The starting design is a 91-residue helical minibinder directed at a primase-like DNA-binding domain-containing protein from Hyphomicrobium. Its second and third helices lie against the target, while the first makes no steady contact. All structures and binding outcomes here are predictions, with no measurement behind them.

Target sequence: MGDKVEELGWQVATFAADRLHPDEYSCVGSSAVWEAYLAWCRERHAVPLAFAVFHNEFEKVAEAVGMKRRQVGAHVNYDGVRVESTVTA

Starting binder: NEEEEEEEEREVESLRYIVIILIRKAERRLAKLPKSEGKDELEQIIKKKRRELEEIIRRDEDPKKKIYELKWLAYLIELLLEVIEEEEKKQ

In silico complex, binder last:
């Protein structure tokens, strides 16, 4: 029971550590974060979490590292973060 | 605010030590795990964090910005250590 929640958090924490970077002057929308997560999963041949599960776990990471969450209508933006591109040269 | 900047610079140095300790701990624990795709990925992420730490310290930038970046590193490495601990328990 608790182990399943920890494993879900593990994947999200690993994604964040790999692809998200602090940048005080940047922001990223939740849909862009989701798309980056899906791309990360494809590269790893991993099954992605459901959106709601990913989003809840990601918000825990965002709050802990100090990203400022801003609700903009139906969208959420995170300030202070830049998403690493999955496109390599 | 010279006093404020001096305090911030001390905080940067303290966080640098914390991140270095966390990175070394993660590297030692990962080295003990059997080889796997998950281990390789975690090792590459920690290697990236080591480079990020060096770049943060080397850059000539506002200490407040460095503090934000170093706290980010410390927290994420602490989370990764929990992931590593879970993998160790499965052995």
């Amino acid at each position: 029971m608790g182990d399943k929640v920890e494993e879900l958090g593990w994947q999200v924490a690993t994604f964040a550590a790999d692809r998200l970077h602090p940048d005080e002057y940047s922001c990223v929308g939740s849909s862009a974060v989701w798309e980056a997560y899906l791309a990360w999963c494809r590269e790893r041949h991993a099954v992605p979490l459901a959106f709601a599960v990913f989003h809840n776990e990601f918000e825990k990471v965002a709050e802990a590292v100090g990203m400022k969450r801003r609700q903009v209508g139906a969208h959420v933006n995170y300030d202070g973060v830049r998403v690493e591109s999955t496109v390599t040269a | 605010n010279e006093e404020e900047e001096e305090e911030e610079e001390r905080e940067v140095e303290s966080l640098r030590y914390i991140v270095i300790i966390l990175i070394r701990k993660a590297e030692r624990r990962l080295a003990k795990l059997p080889k796997s795709e998950g281990k390789d990925e975690l090792e590459q992420i920690i290697k990236k964090k080591r480079r990020e730490l060096e770049e943060i310290i080397r850059r000539d930038e506002d200490p407040k910005k460095k503090i934000y970046e170093l706290k980010w590193l410390a927290y994420l490495i602490e989370l990764l250590l929990e992931v590593i601990e879970e993998e160790e328990k499965k052995q």

Binder helix 2 runs past the target's A17, D18 and R44, forming salt bridges with the last two. Helix 3 stretches from the target's P22 to its W10, and sets the binder's W72 among target residues L20, H21, P22, V65, M67 and V81. Each variant is compared with the parent sequence, the best design up to that point.

## Variant 1: I45N, K65I, E69Q

The binder's I45 packs against target A17 and D18, its K65 grazes target E24 and Y25, and its E69 rests on target P22. The predicted affinity conferred by these substitutions trails that of the parent sequence, and they are dropped. No reliable pose emerges. A polar asparagine may cover the methyl group of target A17 less well than isoleucine, though the other changes could share responsibility.

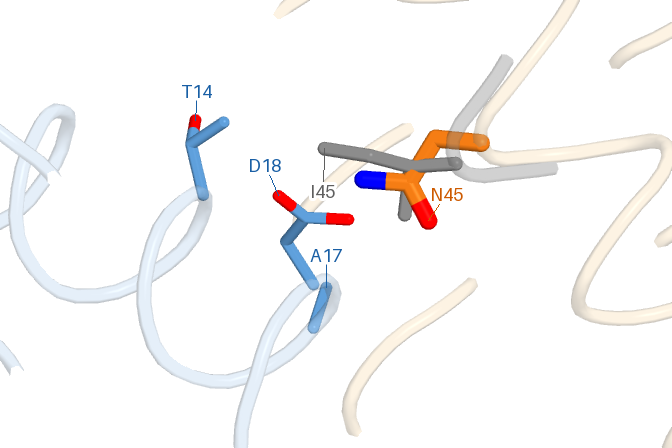
I45N beside target T14, A17 and D18, with the old side chain in gray, the new one in orange and target residues in blue. These views use one predicted model apiece and draw its polar contacts as dashes; a bond that most other predictions lack is treated as absent in the text.

## Variant 2: L79F, E87I

On binder helix 3, L79 touches target A13 and E87 lies against target W10. Introducing L79F and E87I greatly increases the predicted affinity, and this variant becomes the parent sequence. The binder's F79 reaches beyond A13 to target K60, V61 and A64, while its I87 keeps the contact with W10. The larger ring plausibly fills a mostly nonpolar patch, and isoleucine may suit an indole better than glutamate does, but their contributions cannot be separated.

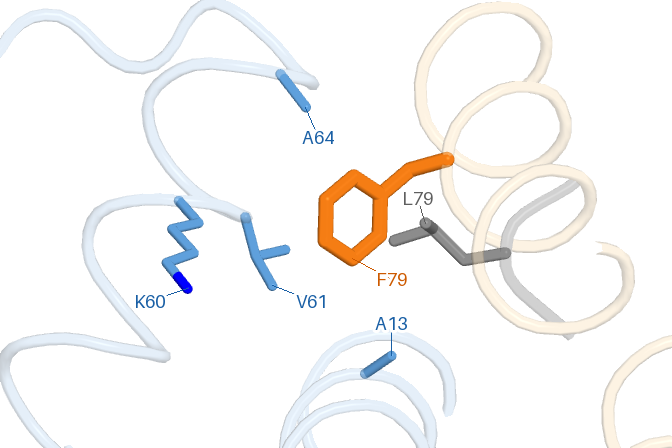
L79F with target A13, K60, V61 and A64.

## Variant 3: Y75I, L80W

In the parent sequence, binder Y75 packs against target V65 and binder L80 against target A13. The model suggests that Y75I and L80W leave the binder binding far less tightly, so neither is kept. The complex cannot be placed with confidence. Tryptophan may be too bulky for the space beside the target helix, or the short, branched isoleucine may fit V65 poorly.

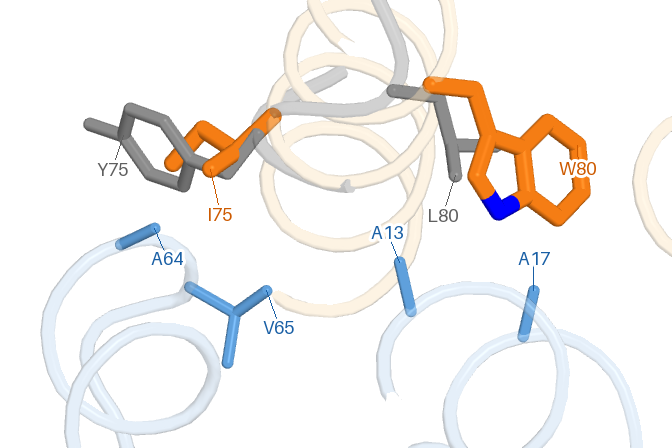
Y75I and L80W with target A13, A17, A64 and V65.

## Variant 4: L30M, Y75R

The binder's L30, in helix 1, has no steady target contact, and its Y75 lies on target V65. The computed affinity conferred by L30M and Y75R exceeds that of the parent sequence, and both are carried forward. Binder R75 still packs against V65 and adds a hydrogen bond to its backbone. Arginine offers a flexible hydrocarbon stem with a hydrogen-bond donor at the tip, a good match for the end of a target helix. It is the likelier contributor, since M30 stays off the interface.

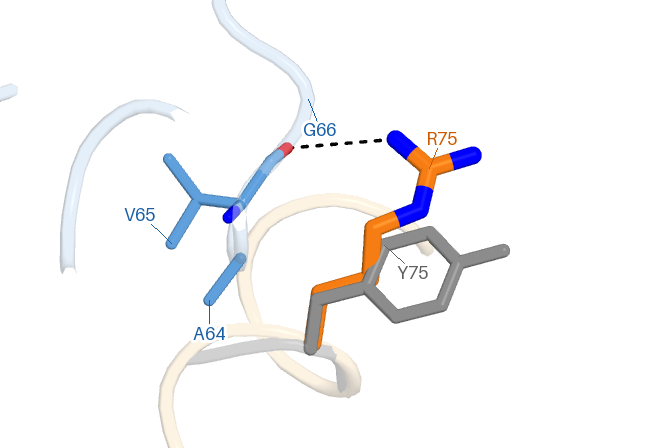
Y75R with target A64, V65 and G66.

## Variant 5: E69A, K71R

Binder E69 touches target P22, while binder K71 has no lasting contact. Introducing E69A and K71R leaves the predicted affinity about the same, and the parent sequence stands. Alanine still reaches P22, suggesting that the carboxylate is dispensable, and R71 finds no partner. Binder W72 loses contact with target M67 and V81, and binder R75 loses its hydrogen bond, so that bond alone may not explain the preceding gain.

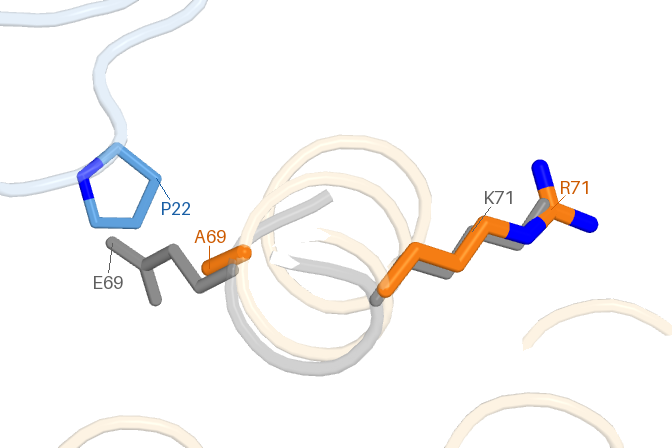
E69A and K71R with target P22.

## Variant 6: I20K, G38I, K47E

G38, in binder helix 2, only brushes target W10, and binder I20 and K47 have no steady target contacts. Probably, I20K, G38I and K47E leave the binder binding more tightly, as modelled, and all three enter the parent sequence. Binder I38 now packs against target E7 and W10, while binder K39 and I87 lose their contacts with W10. Giving the indole a nonpolar side chain to lean on is the most direct explanation. Glycine's replacement may also steady the helix, and the two charge changes could help indirectly.

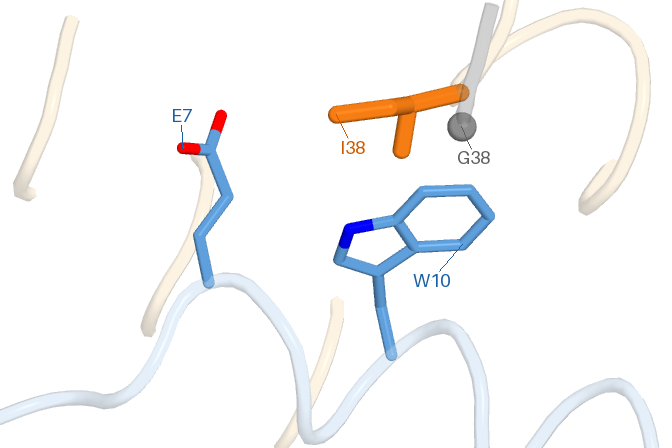
G38I with target E7 and W10.

## Variant 7: L53F, K71R, I84V

None of the binder's L53, K71 and I84 is in steady contact with the target. The predicted affinity conferred by these substitutions roughly equals that of the parent sequence, which is retained. The new side chains also stay off the interface. As in the earlier variant containing K71R, binder R75 loses its hydrogen bond at no evident cost.

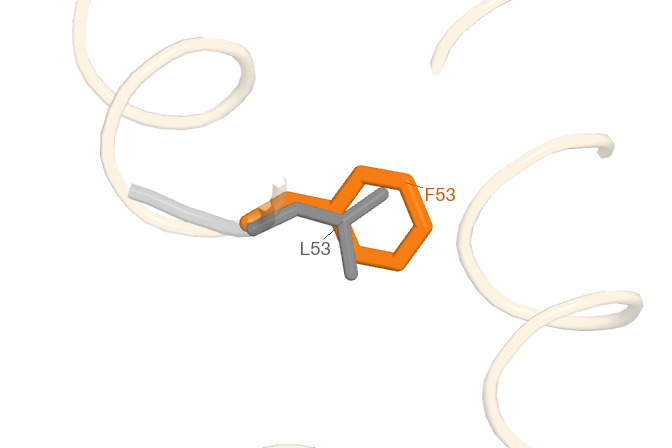
L53F, with no target residue close enough to be drawn.

## Variant 8: M30L, K49Y, E69A

Binder K49 packs against target A17 and hydrogen-bonds to its backbone. Binder E69 touches target P22, and M30 has no steady partner. Introducing these substitutions sharply decreases the predicted affinity, and they are discarded. Binder Y49 keeps the packing but loses the hydrogen bond, and contacts from binder Y68 to target D23 and binder F79 to target K60 also go. Since E69A was tolerated earlier, suspicion falls on the rigid tyrosine, which may be unable to aim a donor as lysine does. Reverting position 30 could also contribute.

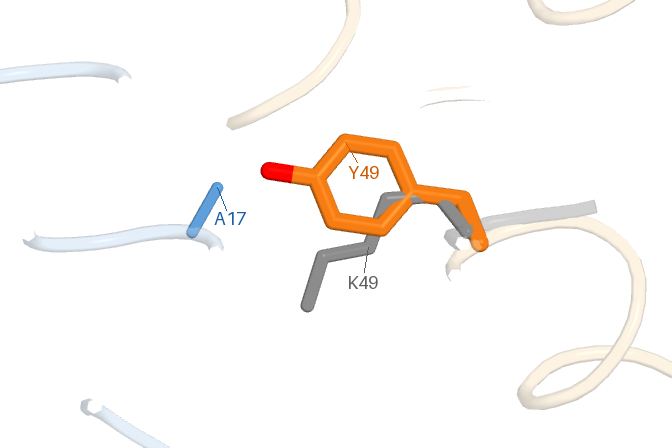
K49Y with target A17.

## Variant 9: E9R, R28Y

E9 and R28 belong to binder helix 1, away from the interface. E9R and R28Y probably leave the binder binding about as tightly, by prediction, and are not adopted. Neither new residue engages the target, which presumably explains why even a charge reversal matters little.

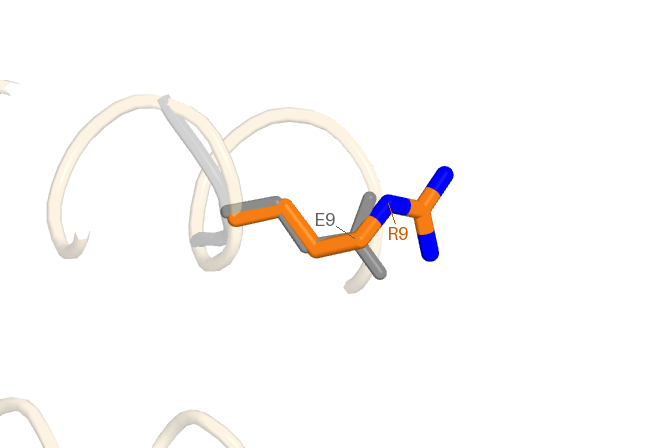
E9R, with no target residue near enough to show.

## Variant 10: E27D, K89A

Binder E27, in helix 1, and K89, near the end of helix 3, have no steady target contacts. The modelled affinity conferred by E27D and K89A is close to that of the parent sequence, which stays in place. The shorter side chains gain no contacts and appear to give up nothing important.

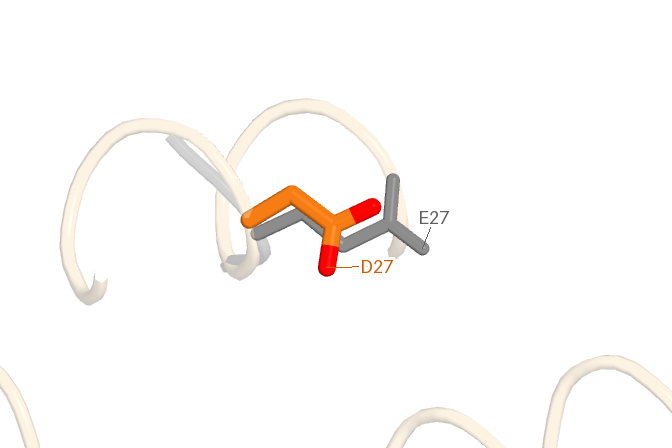
E27D, with no target residue within drawing range.

## Variant 11: K49Y, L53F

Binder K49 supplies the hydrogen bond and packing at target A17, while L53, one turn along, is off the interface. Introducing K49Y and L53F greatly decreases the predicted affinity, and both are rejected. No dependable pose is found. L53F was tolerated in variant 7, whereas both variants containing K49Y fall steeply, strengthening the inference that this site favors lysine over tyrosine.

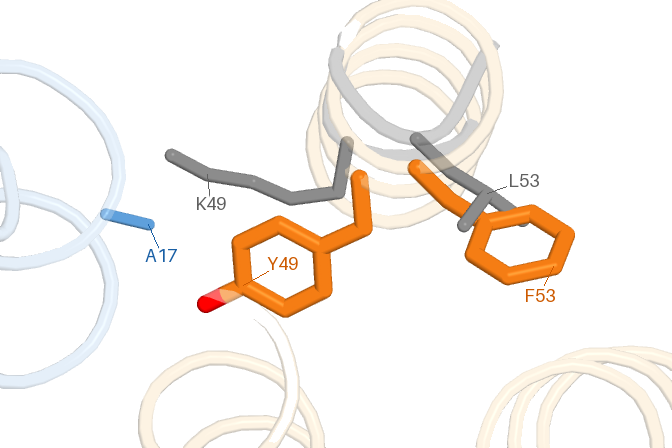
K49Y and L53F with target A17.

## Variant 12: I38L, W72F, R75Q

Binder I38 covers target E7 and W10, binder W72 sits among target P22, V65, M67 and V81, and binder R75 packs on and hydrogen-bonds to target V65. These substitutions are expected to leave the binder binding less tightly, and the parent sequence is kept. L38 retains only W10. F72 holds the tryptophan's contacts and adds target L20 and H21, while Q75 packs against target A64 and V65 without the hydrogen bond. The decline plausibly comes from positions 38 or 75, although nothing isolates either.

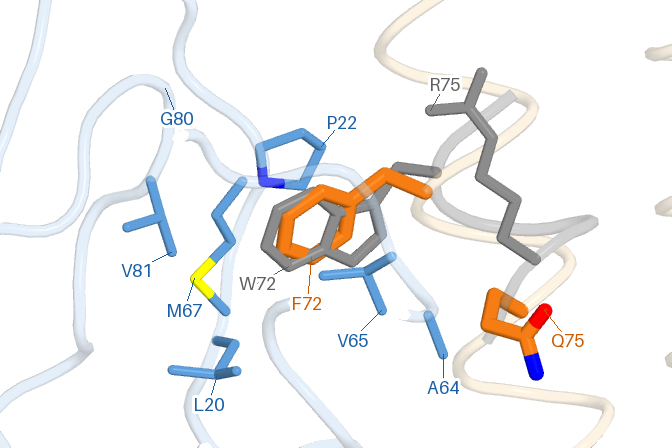
W72F and R75Q with target L20, P22, A64, V65, M67, G80 and V81.

## Variant 13: E52K, Y68F, E86D

Binder Y68 lies along target P22, D23, E24 and G80, and hydrogen-bonds to the G80 backbone. Binder E52 skims target H21, and E86 has no steady partner. The predicted affinity conferred by these substitutions about matches that of the parent sequence, so they are set aside. F68 preserves the packing without the hydrogen bond, and K52 makes no steady contact. Binder D86 packs against and hydrogen-bonds to target W10, but approaches the like-charged target E6. Gains and losses may cancel.

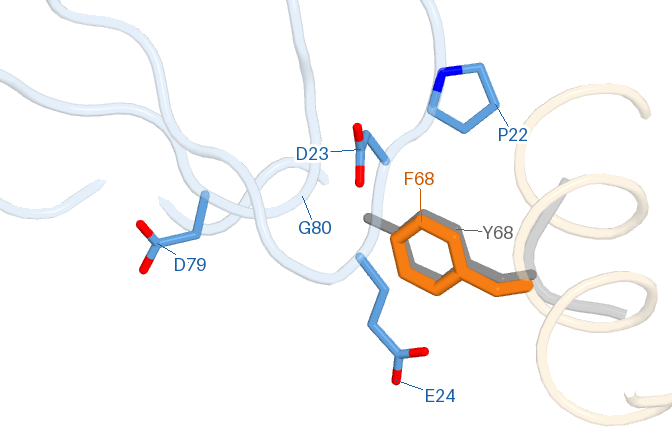
Y68F with target P22, D23, E24, D79 and G80.

## Variant 14: E41L, W72F, F79L

Binder E41 touches target W10 and forms a salt bridge with target R44. Binder W72 occupies the site around target M67, and F79 spans target A13, K60, V61 and A64. Introducing these substitutions leaves the computed affinity essentially unchanged, and the parent sequence remains. L41 packs against target T14 and R44, F72 again adds target L20 and H21, and L79 touches only target V65. The tolerance of F79L is surprising after variant 2. Either the new contacts compensate, or phenylalanine accounts for less of that gain than its contacts suggest.

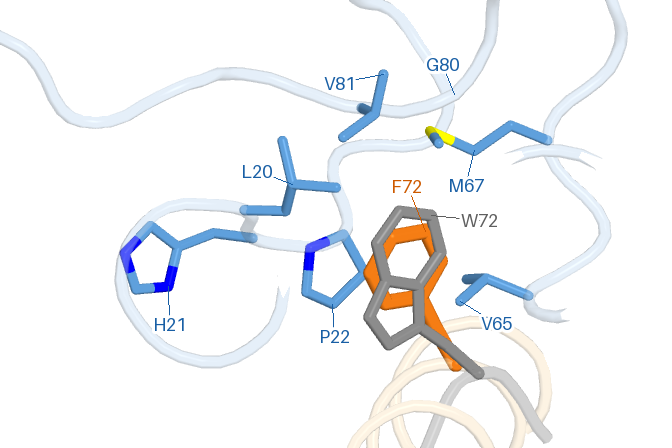
W72F with target L20, H21, P22, V65, M67, G80 and V81.

## Variant 15: N1S, V19I

The binder's terminal N1 and its helix 1 residue V19 lack steady target contacts. N1S and V19I are predicted to leave the binder binding about as tightly, and are not carried forward. Both are conservative changes that remain clear of the interface.

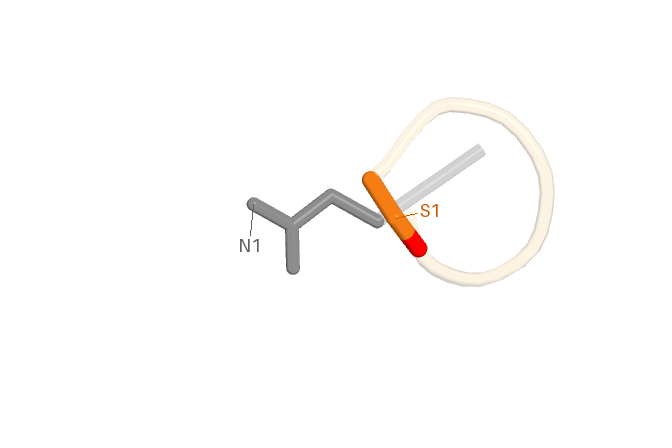
N1S, with no target residue close enough to appear.

## Variant 16: R75W, L76M, K90Y

Binder R75 packs on and hydrogen-bonds to target V65, binder L76 lies between target A17 and V65, and binder K90 grazes target E6 and E7. The predicted affinity conferred by these substitutions falls far below that of the parent sequence, and they are dropped. W75 touches V65 without the hydrogen bond, M76 adds target A16, and Y90 has no steady contact. Binder F79 also loses target K60. Bulkier or longer side chains may disturb the seating of helix 3, though the contacts alone do not explain so large a fall.

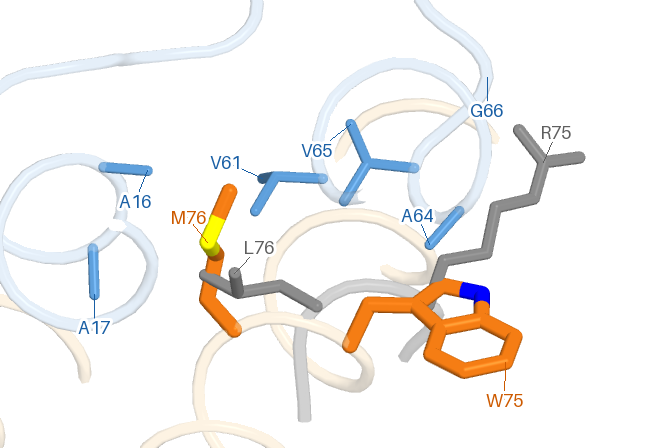
L76M and R75W with target A16, A17, V61, A64, V65 and G66.

## Variant 17: R28Y, K35P

Binder R28, in helix 1, and K35, in the following loop, make no steady target contact. Introducing R28Y and K35P leaves the predicted affinity about the same, and the parent sequence is retained. Neither new residue engages the target, and the loop seems able to accommodate proline.

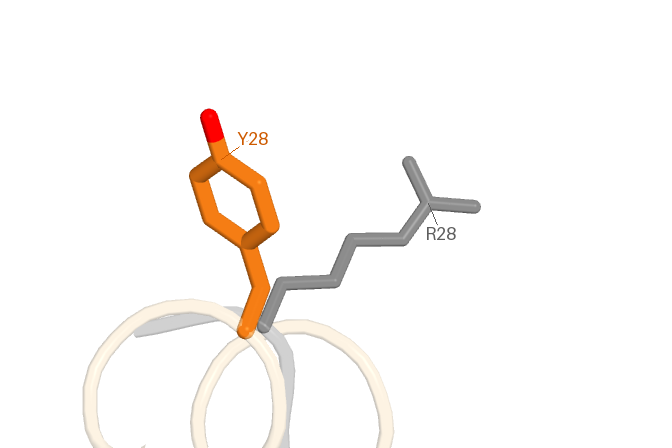
R28Y, with no target residue near enough to be drawn.

## What the target favors

The best design is variant 6, carrying I20K, L30M, G38I, K47E, Y75R, L79F and E87I. It has a confidently modelled interface and is predicted to bind far better than the starting design.

Final binder: NEEEEEEEEREVESLRYIVKILIRKAERRMAKLPKSEIKDELEQIIEKKRRELEEIIRRDEDPKKKIYELKWLARLIEFLLEVIEEIEKKQ

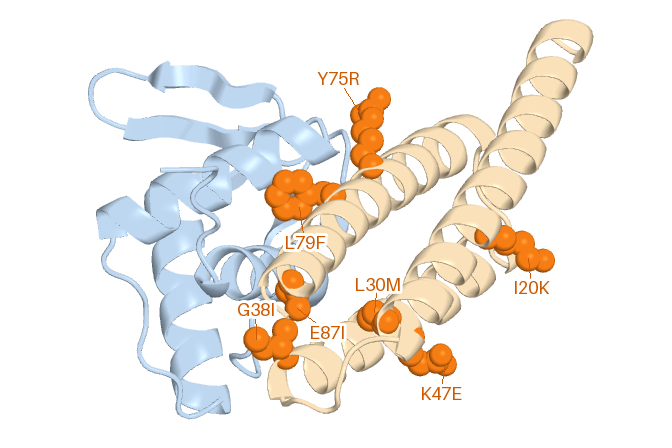
The final complex, with the target in pale blue, the binder in pale orange and side chains that differ from the start as orange spheres.

On binder helix 2, the predictions favor nonpolar side chains at 38 and 45, with isoleucine covering target W10 and A17 respectively, and a lysine at 49 that reaches the A17 backbone. Binder E41 and K48 pair with target R44 and D18, although the first salt bridge appears replaceable.

On helix 3, they favor aromatic rings at 68 and 72, around target P22, and arginine at 75, beside target V65. Nonpolar residues at binder positions 76, 79 and 83 complete the interface, with phenylalanine at 79 reaching further than leucine.

The substitution most clearly disfavored is K49Y. I45N, L80W, L76M and the replacement of binder R75 by glutamine or tryptophan also call for caution, as does isoleucine at 75, though each appears only alongside other changes. Variants confined to positions off the interface make little predicted difference.